# Fitting a helical minibinder to a plant PB1 domain

A phenylalanine sat in the middle of this binding site, an oily ring with lysines and arginines on one side and a long loop on the other. It belonged to our target, a PB1 domain-containing protein from flowering plants (Mesangiospermae). Nobody measured binding here; every structure and outcome came from computational prediction.

The target sequence was: MAGNKIIAICQLGGEFETGEDGSLSYKGGDAHAIDVDDQMKFNDFKTEVAEMFNCSFNTVSLKYFLPGNKKTLITISNDKDLQRMIKFNRDSVTTDVFVILEEIVERDVSNMPASR

The 92-residue starting binder was: SELAETRAAIEELEGLIAELEELFEEVGEDSADARDYKRGVKEAKEEIAEYFEVLKDPNADEDPADYRRFLYLWIPALKDDRADLRRRLRAQ

Predicted complex (target, then binder):
Amino acid sequence: MAGNKIIAICQLGGEFETGEDGSLSYKGGDAHAIDVDDQMKFNDFKTEVAEMFNCSFNTVSLKYFLPGNKKTLITISNDKDLQRMIKFNRDSVTTDVFVILEEIVERDVSNMPASR
Amino acid sequence: SELAETRAAIEELEGLIAELEELFEEVGEDSADARDYKRGVKEAKEEIAEYFEVLKDPNADEDPADYRRFLYLWIPALKDDRADLRRRLRAQ
Repeated sequence: MAGNKIIAICQLGGEFETGEDGSLSYKGGDAHAIDVDDQMKFNDFKTEVAEMFNCSFNTVSLKYFLPGNKKTLITISNDKDLQRMIKFNRDSVTTDVFVILEEIVERDVSNMPASR
Repeated sequence: SELAETRAAIEELEGLIAELEELFEEVGEDSADARDYKRGVKEAKEEIAEYFEVLKDPNADEDPADYRRFLYLWIPALKDDRADLRRRLRAQ
């Protein structure tokens, strides 16, 4: 089976600009390329992003565009989300991933769900 | 009910897809922008199909709620695409 593989062009430090039609373009910032395939786990991808940009794993939020008109950003939060990004971009060599540093405000709720 | 709401979302999305396919013919299929809109329609159709495949297989590892969440993302996205294509037609 030919595996799905893309190059994630991960970008941090720029700004989104809204066009006349509501579409978003990202200006400025730094970029790093990370290979992503259908075997990669989300936490490994997020760790690699955090290392590339020298930032804390817990501050990183990752977003990409829903295919189409560049108006809808989707957050990547788990393995399924990452695989969906790869599927959506299977006809492309690369896709843009936007790295957002968010302030950590959660309380420490580390209990795992008992279900499943 | 959640099933009824999901069915209504699929029917709305299918209606939007049909309208977009008609608009592709009117805009001209060779325009550079039409490629991006067609890609969005293709992916939305595949999400609908995948949702039904997950529902048919009670042993699937996939969660239908994940597909339902994306149906609700696709609707506003395709409505925006419809508005964009209508605006382009008026400019022609």

That phenylalanine was the target's F88, and it faced the binder's second and third helices. Each design made swaps in the parent sequence, meaning the best binder so far, and was compared with it.

## The target's basic helix and the patch around F88

The first design combined Y67S and A77I in the binder's third helix. Y67 had hydrogen-bonded to target K80, while A77 grazed target L66 and T72. Predicted affinity stood far below that of the parent sequence. No reliable binding arrangement emerged, so the lost ring and the added bulk both remained possible causes.

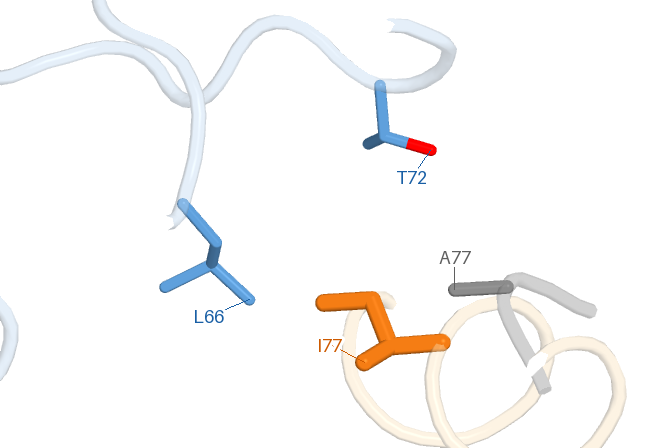
A77I beside target L66 and T72, with the old side chain gray, the new one orange and target residues blue. Here and below, any dashes link polar atoms that lie close in one sampled model; the description keeps to bonds found in a majority of the models.

Next came E47W, replacing a second-helix glutamate that formed a salt bridge with target R84. Its modelled effect was a large reduction in target engagement, and the binder could not be placed with confidence. Trading a complementary charge for a bulky ring probably suited this basic surface poorly.

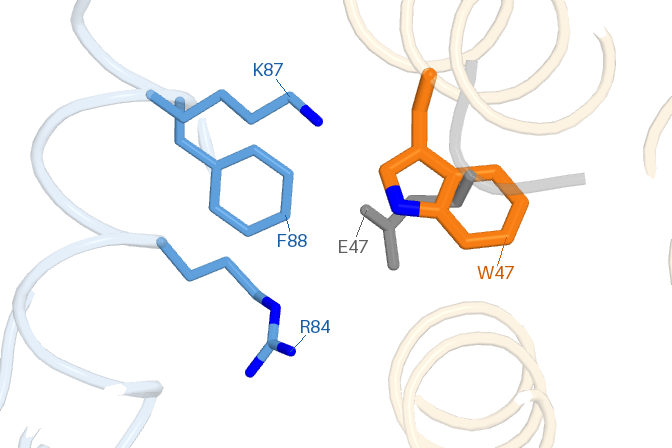
E47W beside target R84, K87 and F88.

Now take K42G, E47V, F70L and D84P. Binder K42 had sat near target R90, E47 and D84 paired with target R84 and K71, and F70 rested against target L66, I74, R84 and F88. When you put all four in, predicted affinity fell sharply. There was no trustworthy complex to inspect, though glycine and proline could have weakened the helices while the other swaps removed charge and packing.

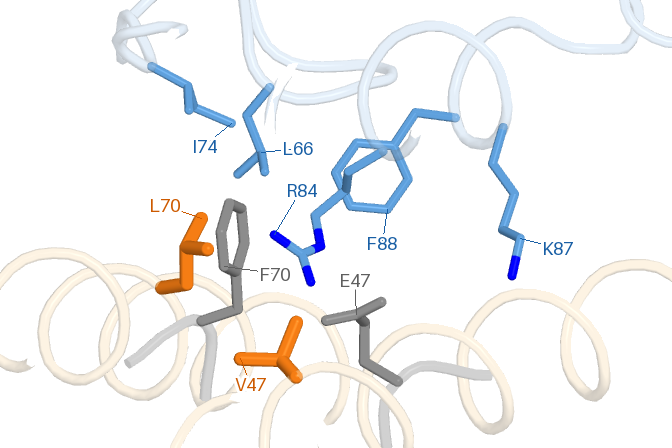
F70L and E47V with target L66, I74, R84, K87 and F88.

Another design carried K42Y, E47D, E50Y and W74L. Besides revisiting K42 and E47, it changed the glutamate paired with target K87 and the tryptophan covering target L66, P67 and F88. Taken as a whole, this variant was expected to bind far less tightly. Its placement was uncertain, no single swap could be blamed, and the starting binder remained the parent sequence.

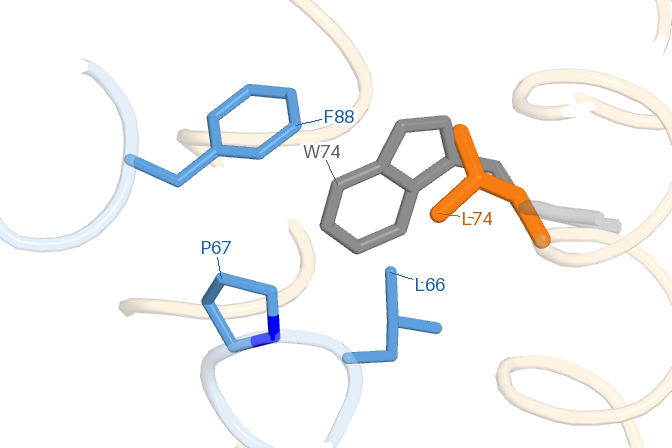
W74L with target L66, P67 and F88.

## The target's loop from L66 to T75

L73Q changed a third-helix leucine that only brushed target L66. Computed affinity stood above that of the parent sequence, and the swap was carried forward. The glutamine lay against target I74 and hydrogen-bonded to the backbone of T75, while binder D66 and A77 gained contacts with target N78 and T72. An amide can satisfy exposed backbone as leucine cannot, which plausibly helped.

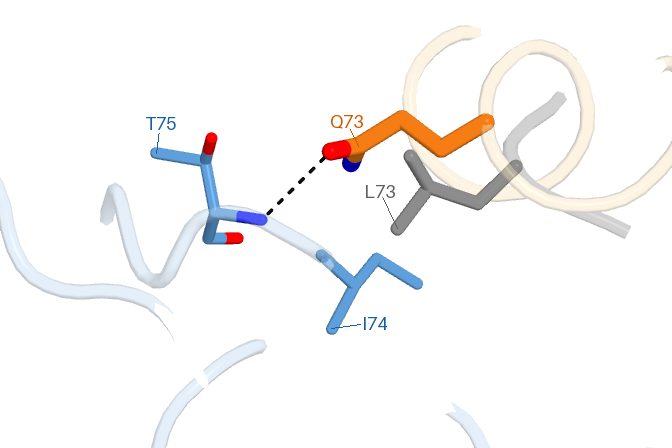
L73Q with target I74 and T75, the old binder laid onto the new pose.

On the second helix came D36K, G40L, E43F and E47D. D36 and G40 had skimmed the target loop near G68, E43 touched target P67 and paired with R90, and E47 bridged target R84 and K87. Predicted engagement was greatly reduced. The first three new side chains all found packing, but the R90 salt bridge disappeared and the shorter D47 reached only R84. Extra surface contact apparently could not repay the lost charge pairs.

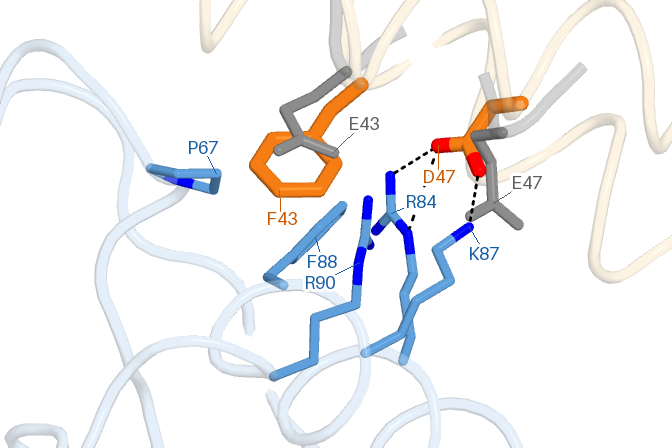
E43F and E47D with target P67, R84, K87, F88 and R90.

Y37R and R39W replaced a tyrosine lightly touching target G68 and K71 and an arginine resting on target P67 and G68. When you put both into the binder, modelled affinity held about steady, and neither was kept. W39 met target F88 and R90, with a hydrogen bond to the F88 backbone, while R37 merely grazed the loop. Binder A77 lost its packing on target T72, so gains and losses may have cancelled.

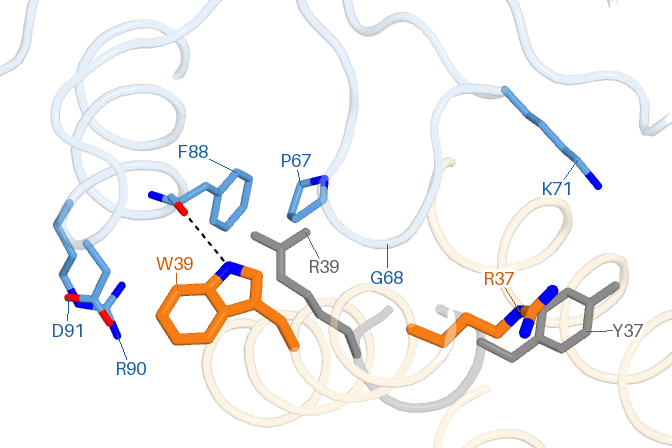
R39W and Y37R with target P67, G68, K71, F88, R90 and D91.

Back on the third helix, R69N and Q73W changed the arginine paired with target D81 and the glutamine holding target I74 and T75. This variant was predicted to bind far less tightly than the parent sequence, and no convincing complex formed. Losing both polar links, or crowding the loop with tryptophan, could have been responsible.

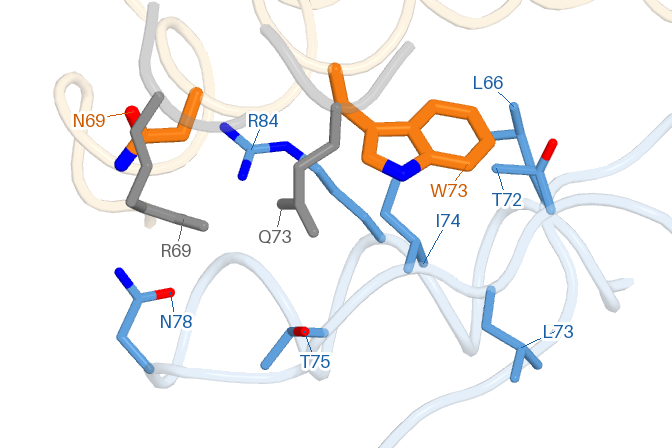
Q73W and R69N laid onto the earlier design's pose, near target I74, T75, N78 and R84.

Y37R then returned alongside A44G. The tyrosine had only skirted the target loop, and A44 had no steady target contact. Predicted affinity stood far above that of the parent sequence, and both swaps were kept. R37 now lay against target G68 and hydrogen-bonded to its backbone, G44 brushed target F88, and binder D36, R39 and A77 gained contacts with target P67, D91 and N69. Removing a methyl group may have let the helix settle differently, but neither swap was tested alone.

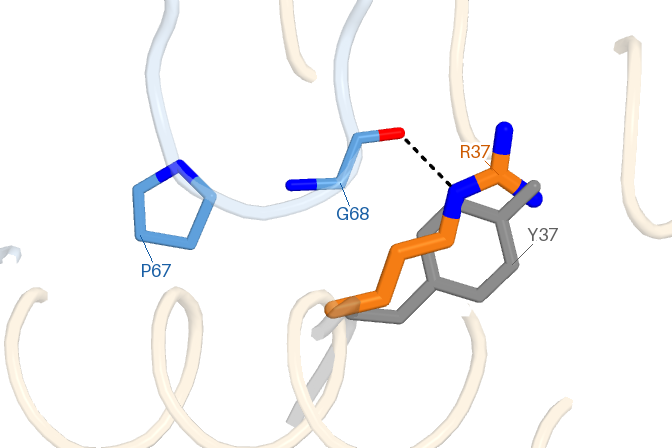
Y37R with target P67 and G68, the old binder laid onto the new pose.

## The hydrophobic centre and its rim

W74L by itself shrank the side chain spanning target L66 and F88. The computed effect was a large drop in engagement. Leucine reached only L66, and binder R39 and E62 lost their links to the target's F88 backbone and K80. In this setting, the smaller residue probably left the centre underfilled.

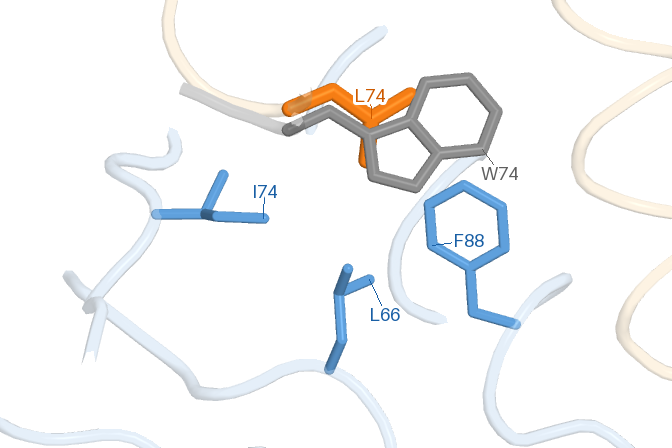
W74L with target L66, I74 and F88.

The next design paired W74L with E43Y, replacing a glutamate that lay along target K87 and F88 and formed a salt bridge with R90. When you put these in, predicted affinity fell steeply. No dependable arrangement was found, and since W74L had already done badly alone, the tyrosine's contribution was unclear.

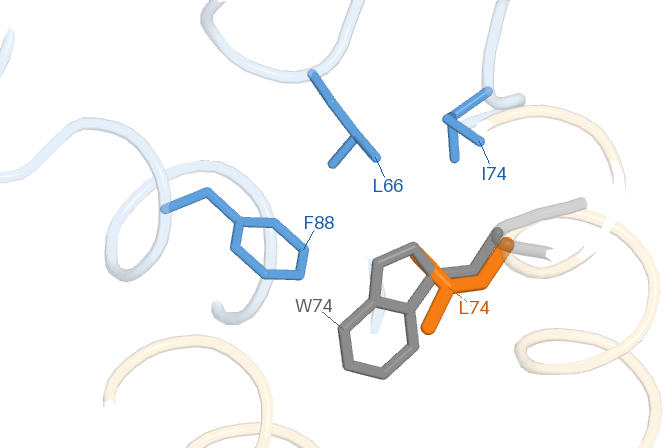
W74L, from the design with E43Y, beside target L66, I74 and F88.

Around the rim came D33Q, E50A, P76W and R87W. Binder D33 and P76 had grazed target G68 and T72, E50 paired with target K87, and binder R87 sat near the like-charged target K71. Taken together, these swaps were expected to make binding far weaker. Neither tryptophan made steady contact, Q33 and A50 only brushed target D21 and K87, and binder R37 lost its hold on target G68. The design seemed to surrender useful contacts for little return.

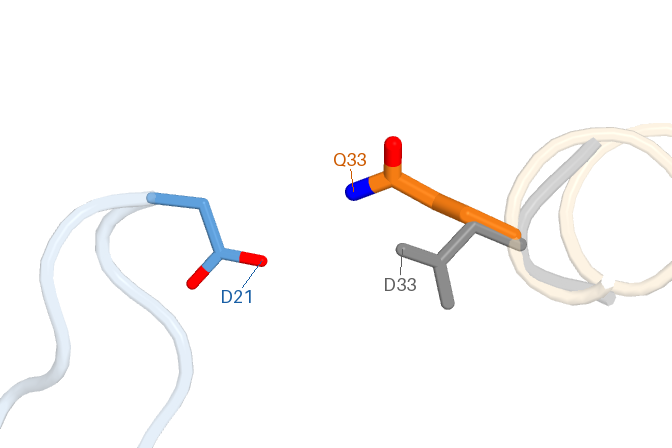
D33Q near target D21, the old binder laid onto the new pose.

Then consider D36L, R37E, G40Y and R69K. D36 and R37 had held target P67 and G68, G40 skimmed target P67 and F88, and R69 paired with target D81. Modelled affinity stood far below that of the parent sequence. Y40 packed against target L66 and F88, but L36 and E37 largely let go of the loop, and K69 exchanged the salt bridge for a hydrogen bond to target S77. Those losses probably outweighed the new packing.

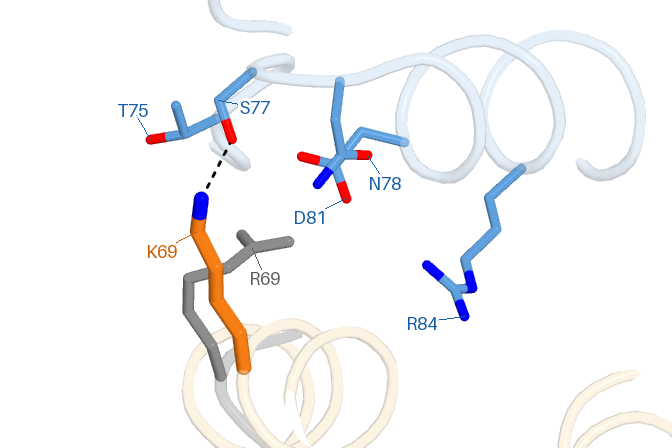
R69K with target T75, S77, N78, D81 and R84.

W74L appeared again with D81T, changing both the central tryptophan and the binder aspartate that hydrogen-bonded to target N69. Predicted engagement was much reduced. L74 again reached target L66 without F88, T81 scarcely met target N69, and several second-helix contacts slipped. This resembled W74L alone, so any separate cost of threonine was uncertain.

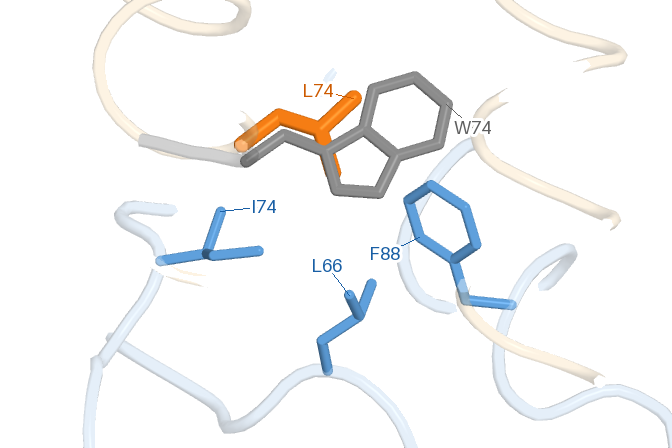
W74L, from the design with D81T, beside target L66, I74 and F88.

Another design grouped Y67F, Y72G, W74L and D80V. Y67 had rested on target R84, Y72 had no steady contact, W74 spanned target L66 and F88, and D80 touched target K71 and hydrogen-bonded to T72. When you put these in, predicted affinity rose, and all four entered the parent sequence.

Here L74 reached both L66 and F88, and binder A77 and L78 joined it against target L66. V80 retained the K71 contact, F67 only grazed R84, G72 made no steady contact, and binder R39 gained a salt bridge with target D91. The accompanying swaps may have reseated the helix so that leucine fitted, though none could be credited individually.

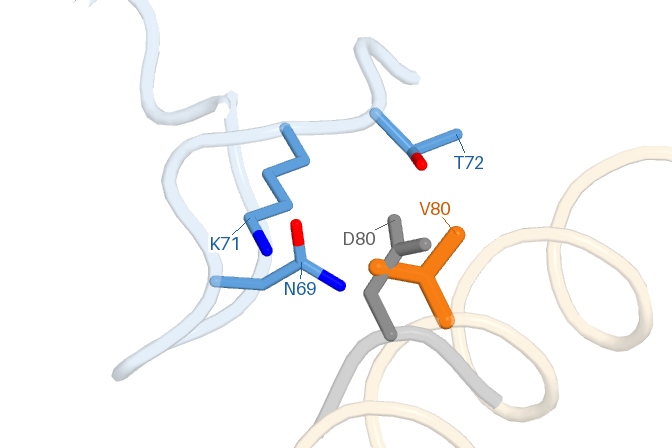
D80V with target N69, K71 and T72.

## The flanks at target R90 and T75

E43Y and Q73L replaced the glutamate paired with target R90 and the glutamine bonded to the backbone of target T75. Taken as a pair, they were expected to loosen binding relative to the parent sequence. Y43 packed against target F88 and R90 and hydrogen-bonded to D91, while L73 kept only target I74. Losing the salt bridge, the backbone bond or both was the likely cost.

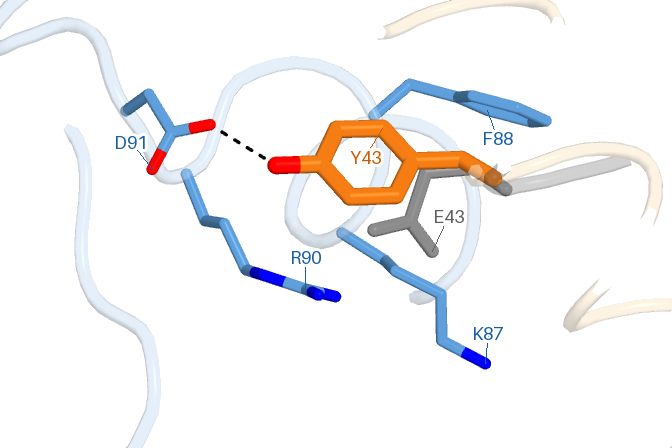
E43Y with target K87, F88, R90 and D91.

The same two swaps were then joined by G44A and V80D, at positions that brushed target F88 and rested on target K71. Computed affinity stood roughly level with that of the parent sequence, which was retained. D80 regained its hydrogen bond to target T72, Y43 added one to target R90, and A44 still only grazed F88. These bonds may have offset the earlier losses, and glycine at position 44 did not appear essential here.

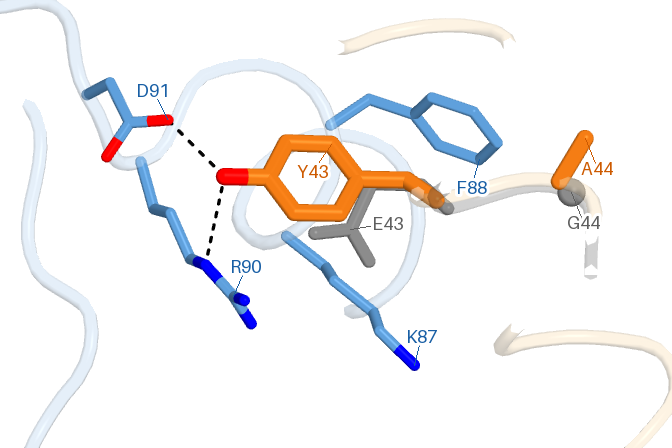
E43Y and G44A with target K87, F88, R90 and D91.

E62Y and Q73A changed a binder loop glutamate paired with target K80 and, again, the glutamine against target I74 and T75. Predicted engagement was comparable, so the parent sequence stayed. A73 hardly reached I74, but Y62 lay against target K80 and hydrogen-bonded to R84, while binder E50 picked up a salt bridge with K80. Gains there may have compensated for losing the glutamine.

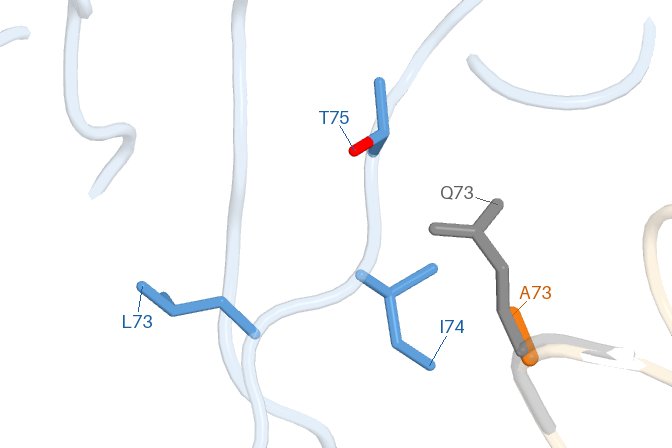
Q73A with target L73, I74 and T75.

## The whole interface

The best design carried Y37R, A44G, Y67F, Y72G, L73Q, W74L and D80V. It was predicted to bind far better than the start, with a confidently modelled interface.

Its sequence was: SELAETRAAIEELEGLIAELEELFEEVGEDSADARDRKRGVKEGKEEIAEYFEVLKDPNADEDPADFRRFLGQLIPALKVDRADLRRRLRAQ

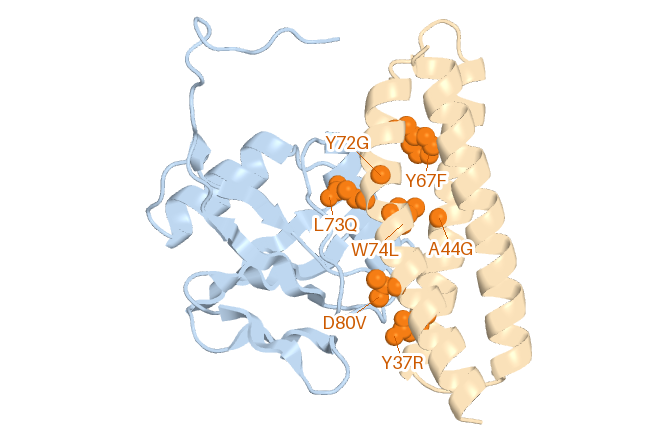
The final complex, with the target pale blue, the binder pale orange and side chains differing from the start as orange spheres.

So what did this target want? The predictions favored acids at binder positions 43, 46, 47 and 50, facing target R84, K87 and R90, with glutamate at 47 the best supported. At the centre they favored hydrophobic side chains at 70, 74, 77 and 78, covering target L66 and F88. Leucine served at 74 only alongside the swaps at 67, 72 and 80; otherwise tryptophan was preferred.

Around that centre, they favored polar side chains able to reach the target's backbone, with arginine at 37 for G68 and glutamine at 73 for T75, although the glutamine could be traded for contacts elsewhere. The best design also kept binder R69 against target D81 and binder D81 against target N69.

The predictions argued against a bulky ring at 47 and against shrinking 74 on its own. Less directly, since those swaps came in groups, they also discouraged proline in the contact helix and giving up several charge pairs or loop contacts for extra hydrophobic bulk.